The starting design is an 86-residue minibinder directed at a CENP-V/GFA domain-containing protein from leotiomyceta. Everything said here about binding, structures and outcomes alike, comes from computed predictions rather than measurements.

Target sequence: MPEGGCFCGKTRYKYTGDVQAAATCHCRDCQKITGSAFSTNIIVPGDGFEVLGGNPKKHTVKADSGNQITSNFCPECGSTMWREGDTFGTAKVIKVGTLDDPKALNDAKPGVELYAPERVNWVKPVDGAGQKQGMPDSQAV

Starting binder sequence: QEHDYLDDLQLVEQALRLFREFRSGKGDKSGLIFFLIFIYGNHPDFREIAAALMAAAKEGDEEAMRRAEELLERLLRRLEERRRRQ

Folding the sequences together gives this model.
Amino acid sequence: MPEGGCFCGKTRYKYTGDVQAAATCHCRDCQKITGSAFSTNIIVPGDGFEVLGGNPKKHTVKADSGNQITSNFCPECGSTMWREGDTFGTAKVIKVGTLDDPKALNDAKPGVELYAPERVNWVKPVDGAGQKQGMPDSQAV
Amino acid sequence: QEHDYLDDLQLVEQALRLFREFRSGKGDKSGLIFFLIFIYGNHPDFREIAAALMAAAKEGDEEAMRRAEELLERLLRRLEERRRRQ
Repeated sequence: MPEGGCFCGKTRYKYTGDVQAAATCHCRDCQKITGSAFSTNIIVPGDGFEVLGGNPKKHTVKADSGNQITSNFCPECGSTMWREGDTFGTAKVIKVGTLDDPKALNDAKPGVELYAPERVNWVKPVDGAGQKQGMPDSQAV
Repeated sequence: QEHDYLDDLQLVEQALRLFREFRSGKGDKSGLIFFLIFIYGNHPDFREIAAALMAAAKEGDEEAMRRAEELLERLLRRLEERRRRQ
């Protein structure tokens, strides 16, 4: 069962089941959350997702749709590990770089890139990935 | 911008396109599945069809996939007809 955690190691989680999807997001929120040009994500079943250790802290915002999205991060070191909310049903959106498996990032080639117009001009689109104006229910670029 | 988002007819058209691409071996399953998860969570009128498509894609059974595609086609025709009457 795949496990992950924060930078300092105090917050730990696991998921079970198959990865449902992989996506990048170039929106301003993800840039600030990750301190990076974009986030790398896998979507996993909420069933079997568990906090194994630590006390992750939550931060909730309203998306443009009015739906709430909650980030779960380590209060000690600040790592954001997964996001969740009714927008994603019961699924969890894991920041792939927080998974323990060193191959996880390579295995997470995105099927879709969200907020593609916000991509910084020195990063290229991922070949074969859908390119979206915004969230998955937006127009293609 | 609001024009950047799909209306009901366009959502069903996109679902059908992605599903056909997946069935033909050309499309990425991940893009299809994330789209359907998002429809399930954000578009109540299409929740049941999104769940049916996800189940068919997960099982991979040719008959289930054919039926799911037919359901989408019927839904699309119904929405096209409604659009014409307005």

The binder's second helix lies against the target, with F34 in a hydrophobic patch formed by target A21, A23, I43, F88, V112, L114 and P136. Binder F35 and F38 also rest on target P136, while binder N42 hydrogen-bonds to target N67 and the T87 backbone. The binder's N-terminal loop runs along the target's C-terminal loop, making backbone hydrogen bonds from D4 to target Q139 and from L6 to target D137.

Each variant applies replacements to the incumbent, the best binder so far, and is compared with it.

## Variant 1

Y5→W + L6→G makes the modelled interaction much weaker, and no reliable pose emerges. In the incumbent, Y5 hydrogen-bonds to the target's M135 backbone and L6 lies along target D137 to Q139. Tryptophan lacks the hydroxyl, and glycine removes a side chain and adds flexibility, so either could unsettle the N-terminal loop.

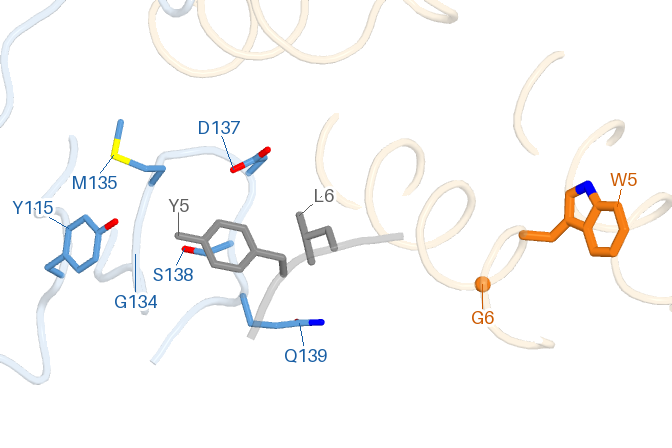
Y5→W + L6→G overlaid on the incumbent's pose near target M135 and D137 to Q139, with old side chains gray, new ones orange and target residues blue. Each close-up shows one of several predicted models, with close polar atoms joined by dashes; the description keeps to bonds found in a majority of the models.

## Variant 2

With L6→W + D28→N, the binder is less likely to bind, by the model. W6 keeps leucine's packing and its backbone bond to target D137. N28 adds a hydrogen bond to the backbone of target G111, which D28 only grazed. These contacts do not explain the decline.

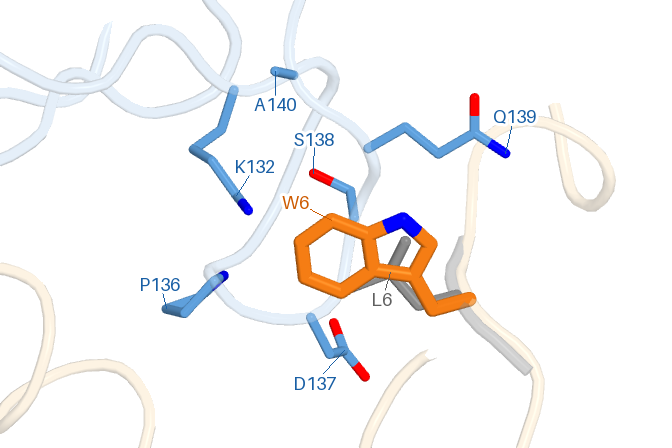
L6→W beside target K132 and P136 to A140.

## Variant 3

L6→A + E59→R weakens the modelled interaction. Position 59, in the third helix, has no stable target contact either way. A6 loses leucine's hold on target D137 to Q139, and the contacts of binder D4 and the hydrogen bond of Y5 go too. New hydrogen bonds from binder Q14 to target K132, D137 and S138 evidently do not compensate. Leucine probably helps anchor the whole loop.

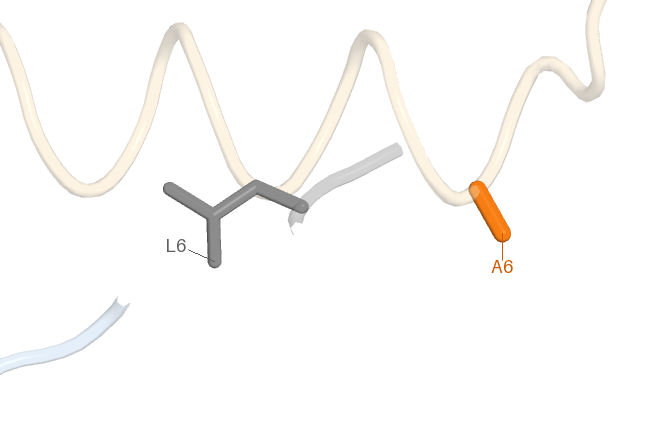
L6→A with the old binder overlaid on the new pose, where no target residue is close enough to draw.

## Variant 4

After F35→S, the modelled interaction is much weaker and the binder's placement becomes uncertain. F35 lay against target P136, a favorable pairing of aromatic and proline rings. Small, polar serine cannot supply that surface, which this incumbent appears to need.

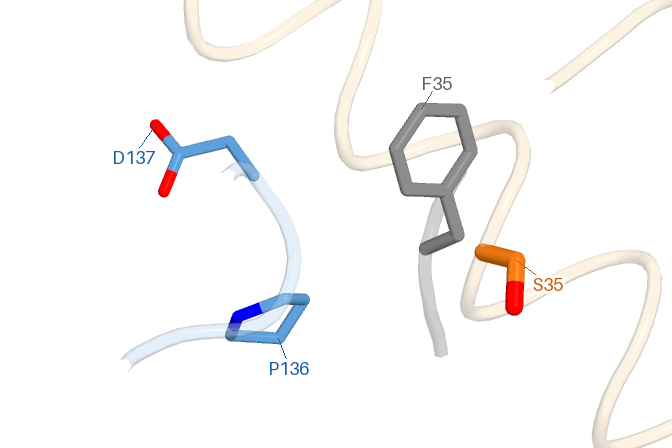
F35→S overlaid on the incumbent's pose, beside target P136 and D137.

## Variant 5

F38→M leaves the binder far less likely to bind, by the model, with no dependable pose. F38 spanned target T87 and M135 to D137, bridging two loops. Methionine is also hydrophobic but is flexible and lacks a flat face, suggesting that shape matters here.

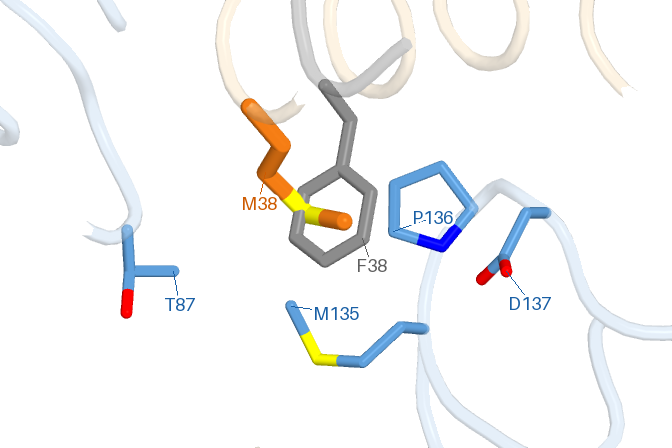
F38→M among target T87, M135, P136 and D137.

## Variant 6

H43→Y strengthens the modelled interaction. In the loop after the second helix, histidine hydrogen-bonded to target D137. Tyrosine keeps such a bond and also packs against D137, plausibly because its larger ring covers more surface. The gain comes despite losing the bond from binder Y5 to target M135 and the packing of binder N42 on target T87. This variant becomes the incumbent.

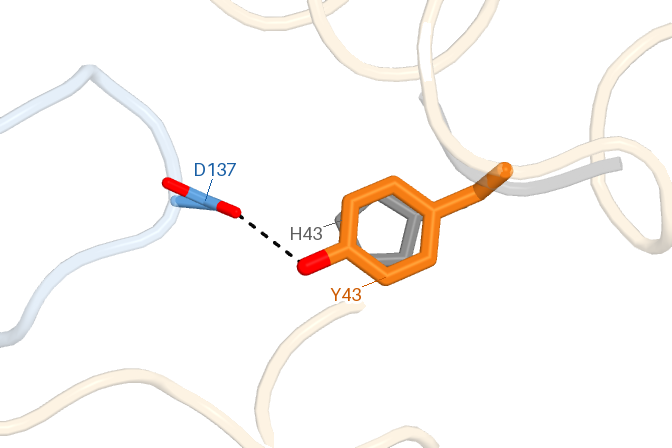
H43→Y next to target D137.

## Variant 7

For Q14→M + I39→H, the modelled interaction gets much weaker, and no convincing pose is found. Q14, in the first helix, only brushed target K132, and I39, in the second, had no lasting target contact. Direct contacts therefore explain little. Histidine might disturb the binder's own packing, but the two effects cannot be separated.

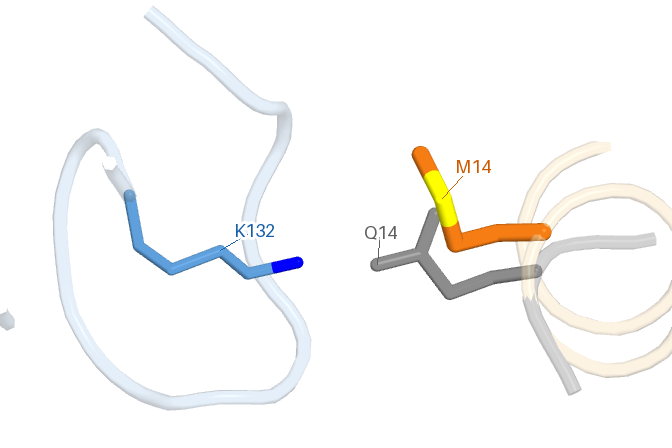
Q14→M overlaid on the incumbent's pose, near target K132.

## Variant 8

The pair L6→Y + F38→L is far less likely to bind, by the model, and yields no trustworthy pose. Both original residues packed against the target's C-terminal loop around D137. Leucine at 38 removes the aromatic ring, as methionine did, although the bulkier residue at 6 may also contribute.

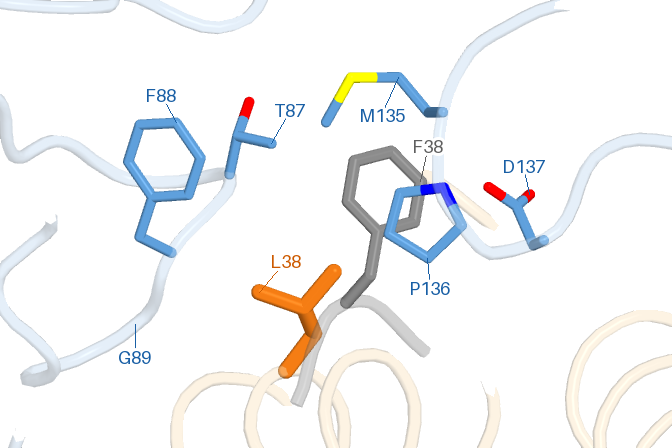
F38→L between target T87 to G89 and M135 to P136, with D137 alongside.

## Variant 9

F34→Y + G41→I sharply weakens the modelled interaction and leaves the pose unresolved. Tyrosine would bring a polar hydroxyl into the hydrophobic patch that F34 fills. Isoleucine adds branched bulk where G41 just reached target D86 and G89. Either a poorly accommodated hydroxyl or crowding could be responsible.

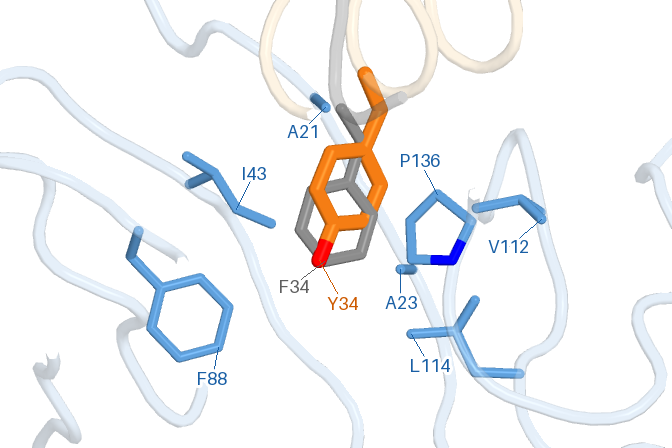
F34→Y in the patch of target A21, A23, I43, F88, V112, L114 and P136.

## Variant 10

With I33→V + I37→T, predicted binding is much weaker. V33 still packs against target Q20, but T37 only skims target Q20 and F88, where isoleucine sat firmly. Binder F34 also loses target F88, and binder S30 its packing on target A21. Smaller side chains, one of them polar, seem to loosen this side of the helix.

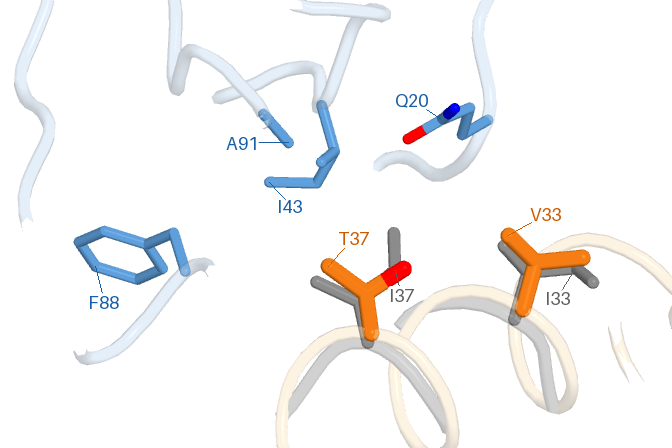
I33→V + I37→T near target Q20, I43, F88 and A91.

## Variant 11

Y5→W + Q14→T makes binding far less likely, by the model. Y5 packed against target D137 and S138, whereas W5 only grazes D137. T14 loses glutamine's marginal contact with target K132. The disruption reaches the second helix, where F34 loses target V112 and F35 loses target P136.

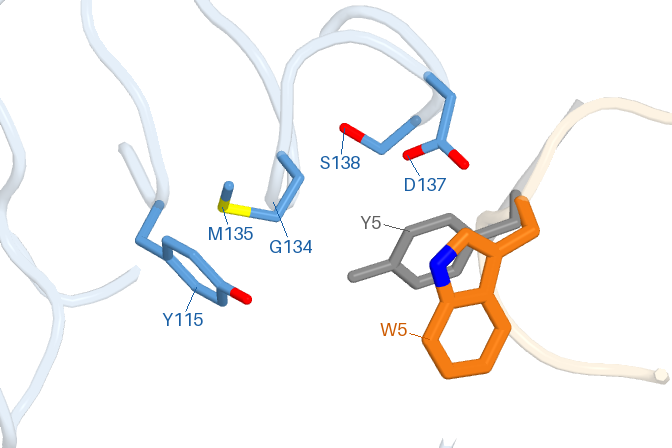
Y5→W near target Y115, G134, M135, D137 and S138.

## Variant 12

G31→Y + F38→Y gives a stronger modelled interaction. G31, in the second helix, scarcely reached target G111. Y31 covers target G111, V112, G130 and K132 and hydrogen-bonds to K132. Y38 keeps an aromatic ring on target M135 to P136 and D137 but gives up T87, to which binder N42 gains a hydrogen bond. The added surface at 31 is a plausible cause, though neither replacement is tested alone. Both are carried forward.

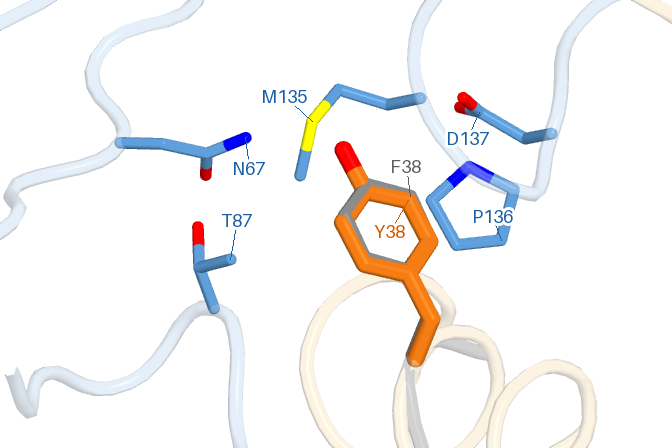
F38→Y among target N67, T87, M135, P136 and D137.

## Variant 13

G41→A + E48→P makes the binder more likely to bind, by the model. Glycine only brushed the target loop around T87, whereas alanine's methyl packs against target F88, a contact that binder I37 now loses. Alanine also generally stabilizes helices. Position 48, in the third helix, makes no stable target contact before or after, so any effect of proline is presumably indirect. The pair enters the incumbent together.

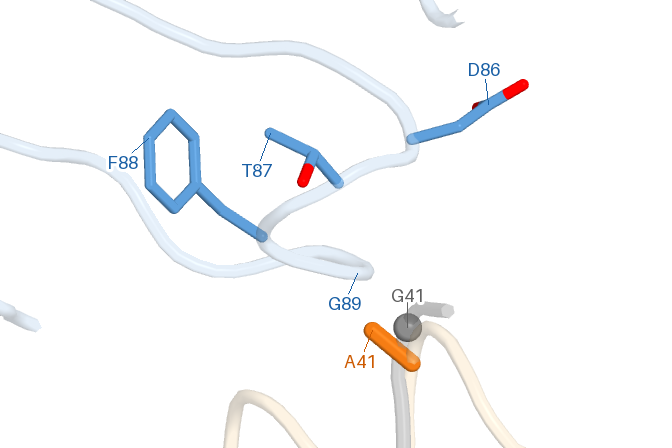
G41→A facing target D86, T87, F88 and G89.

## Variant 14

Under F34→L + I39→H, the modelled interaction gets much weaker, with no credible pose. Leucine offers the target's hydrophobic patch less surface than phenylalanine. I39 had no stable target contact, yet this is another steep drop involving H39, so the cause need not lie at 34.

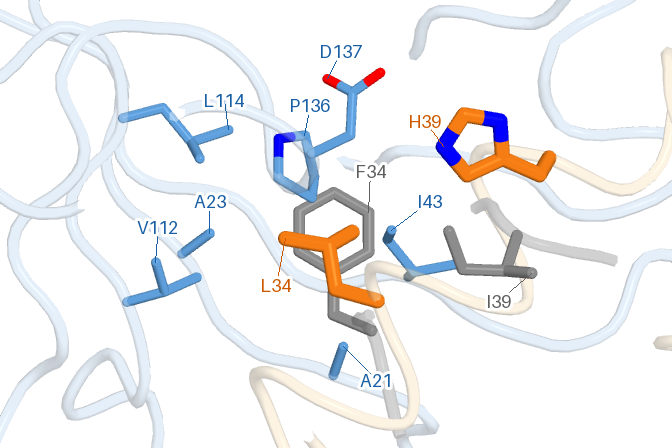
F34→L + I39→H near target A21, A23, I43, V112, L114, P136 and D137.

## Variant 15

I33→M + F34→L leaves the modelled interaction about the same. M33 only grazes target Q20, against which isoleucine packed. L34 keeps target I43, F88, V112 and P136 but loses A21, A23 and L114, while binder Y38 picks up target T87 and F88. Leucine is thus tolerated in this setting, which points toward H39 as the problem in variant 14. The incumbent stays.

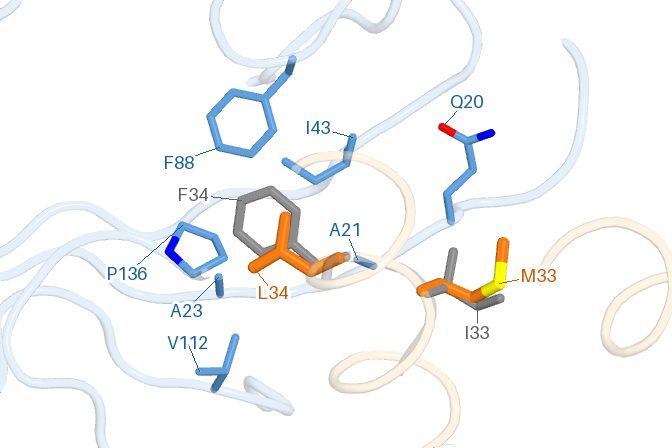
I33→M + F34→L near target Q20, A21, A23, I43, F88, V112 and P136.

## Variant 16

The I33→M + E81→R variant is about as likely to bind as the incumbent, by the model. M33 again loosens the contact with target Q20, and position 81, in the fourth helix, has no stable target contact with either charge. Firm packing at 33 appears dispensable, and neither replacement is kept.

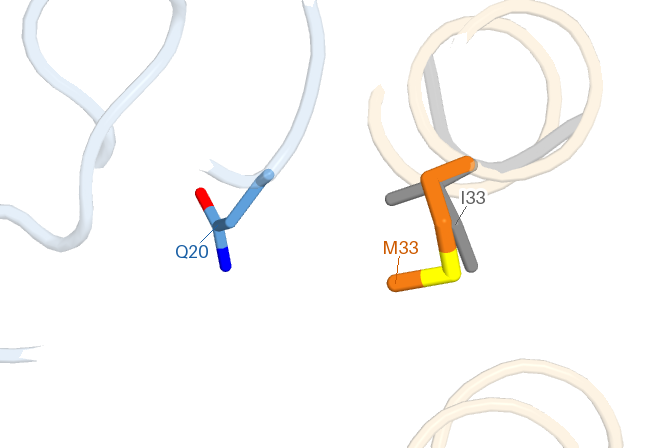
I33→M beside target Q20.

## Variant 17

With I33→M + F35→S, the modelled interaction is essentially unchanged, and the incumbent stands. M33 and S35 only skim target Q20 and P136, respectively, where the old residues packed. Hydrogen bonds appear from binder Q14 to the target's P136 backbone and from binder Y38 to target T87. The contrast with variant 4 suggests that these bonds, or the replacements accepted since, make F35 less critical.

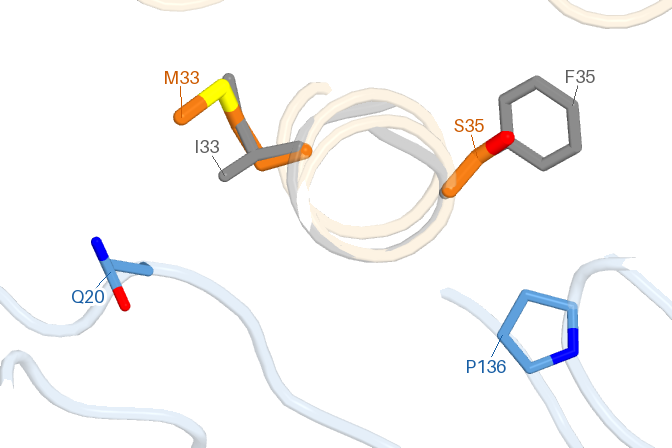
I33→M + F35→S beside target Q20 and P136.

## The resulting design

The best design is variant 13, carrying G31→Y + F38→Y + G41→A + H43→Y + E48→P. Its modelled interaction is much stronger than the starting design's, and its interface is predicted with confidence.

Final binder sequence: QEHDYLDDLQLVEQALRLFREFRSGKGDKSYLIFFLIYIYANYPDFRPIAAALMAAAKEGDEEAMRRAEELLERLLRRLEERRRRQ

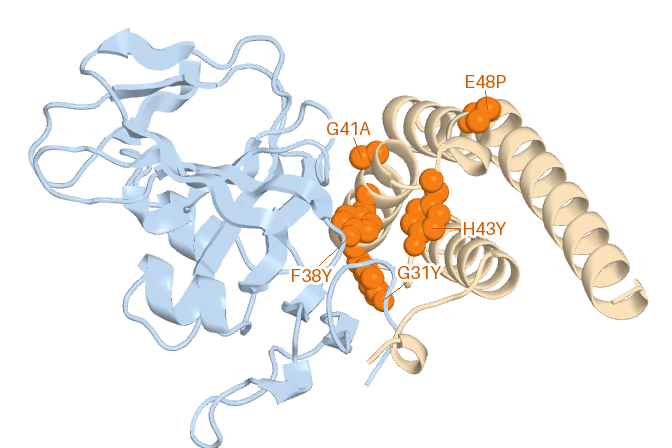
The final complex, with the target pale blue, the binder pale orange and the side chains that differ from the start as orange spheres.

The predictions favor a helix that places a hydrophobic side chain, phenylalanine or possibly leucine, at binder position 34 in the patch around target F88, V112 and P136. Around it, they favor an aromatic ring at 38 over target M135 to D137, tyrosine at 31 toward target K132, tyrosine at 43 against target D137, isoleucine at 37 and a small alanine at 41 against target F88. Binder N42 supplies hydrogen bonds to target N67 and T87, and the N-terminal loop fares best with Y5 and L6 along target D137 to Q139. Position 33 tolerates methionine, and the need for F35 depends on the surrounding design.

The predictions disfavor non-aromatic residues at 38. They also argue against replacing Y5 or L6, and against tyrosine at 34, threonine at 37, histidine at 39 and isoleucine at 41, although each of these appears only alongside another replacement.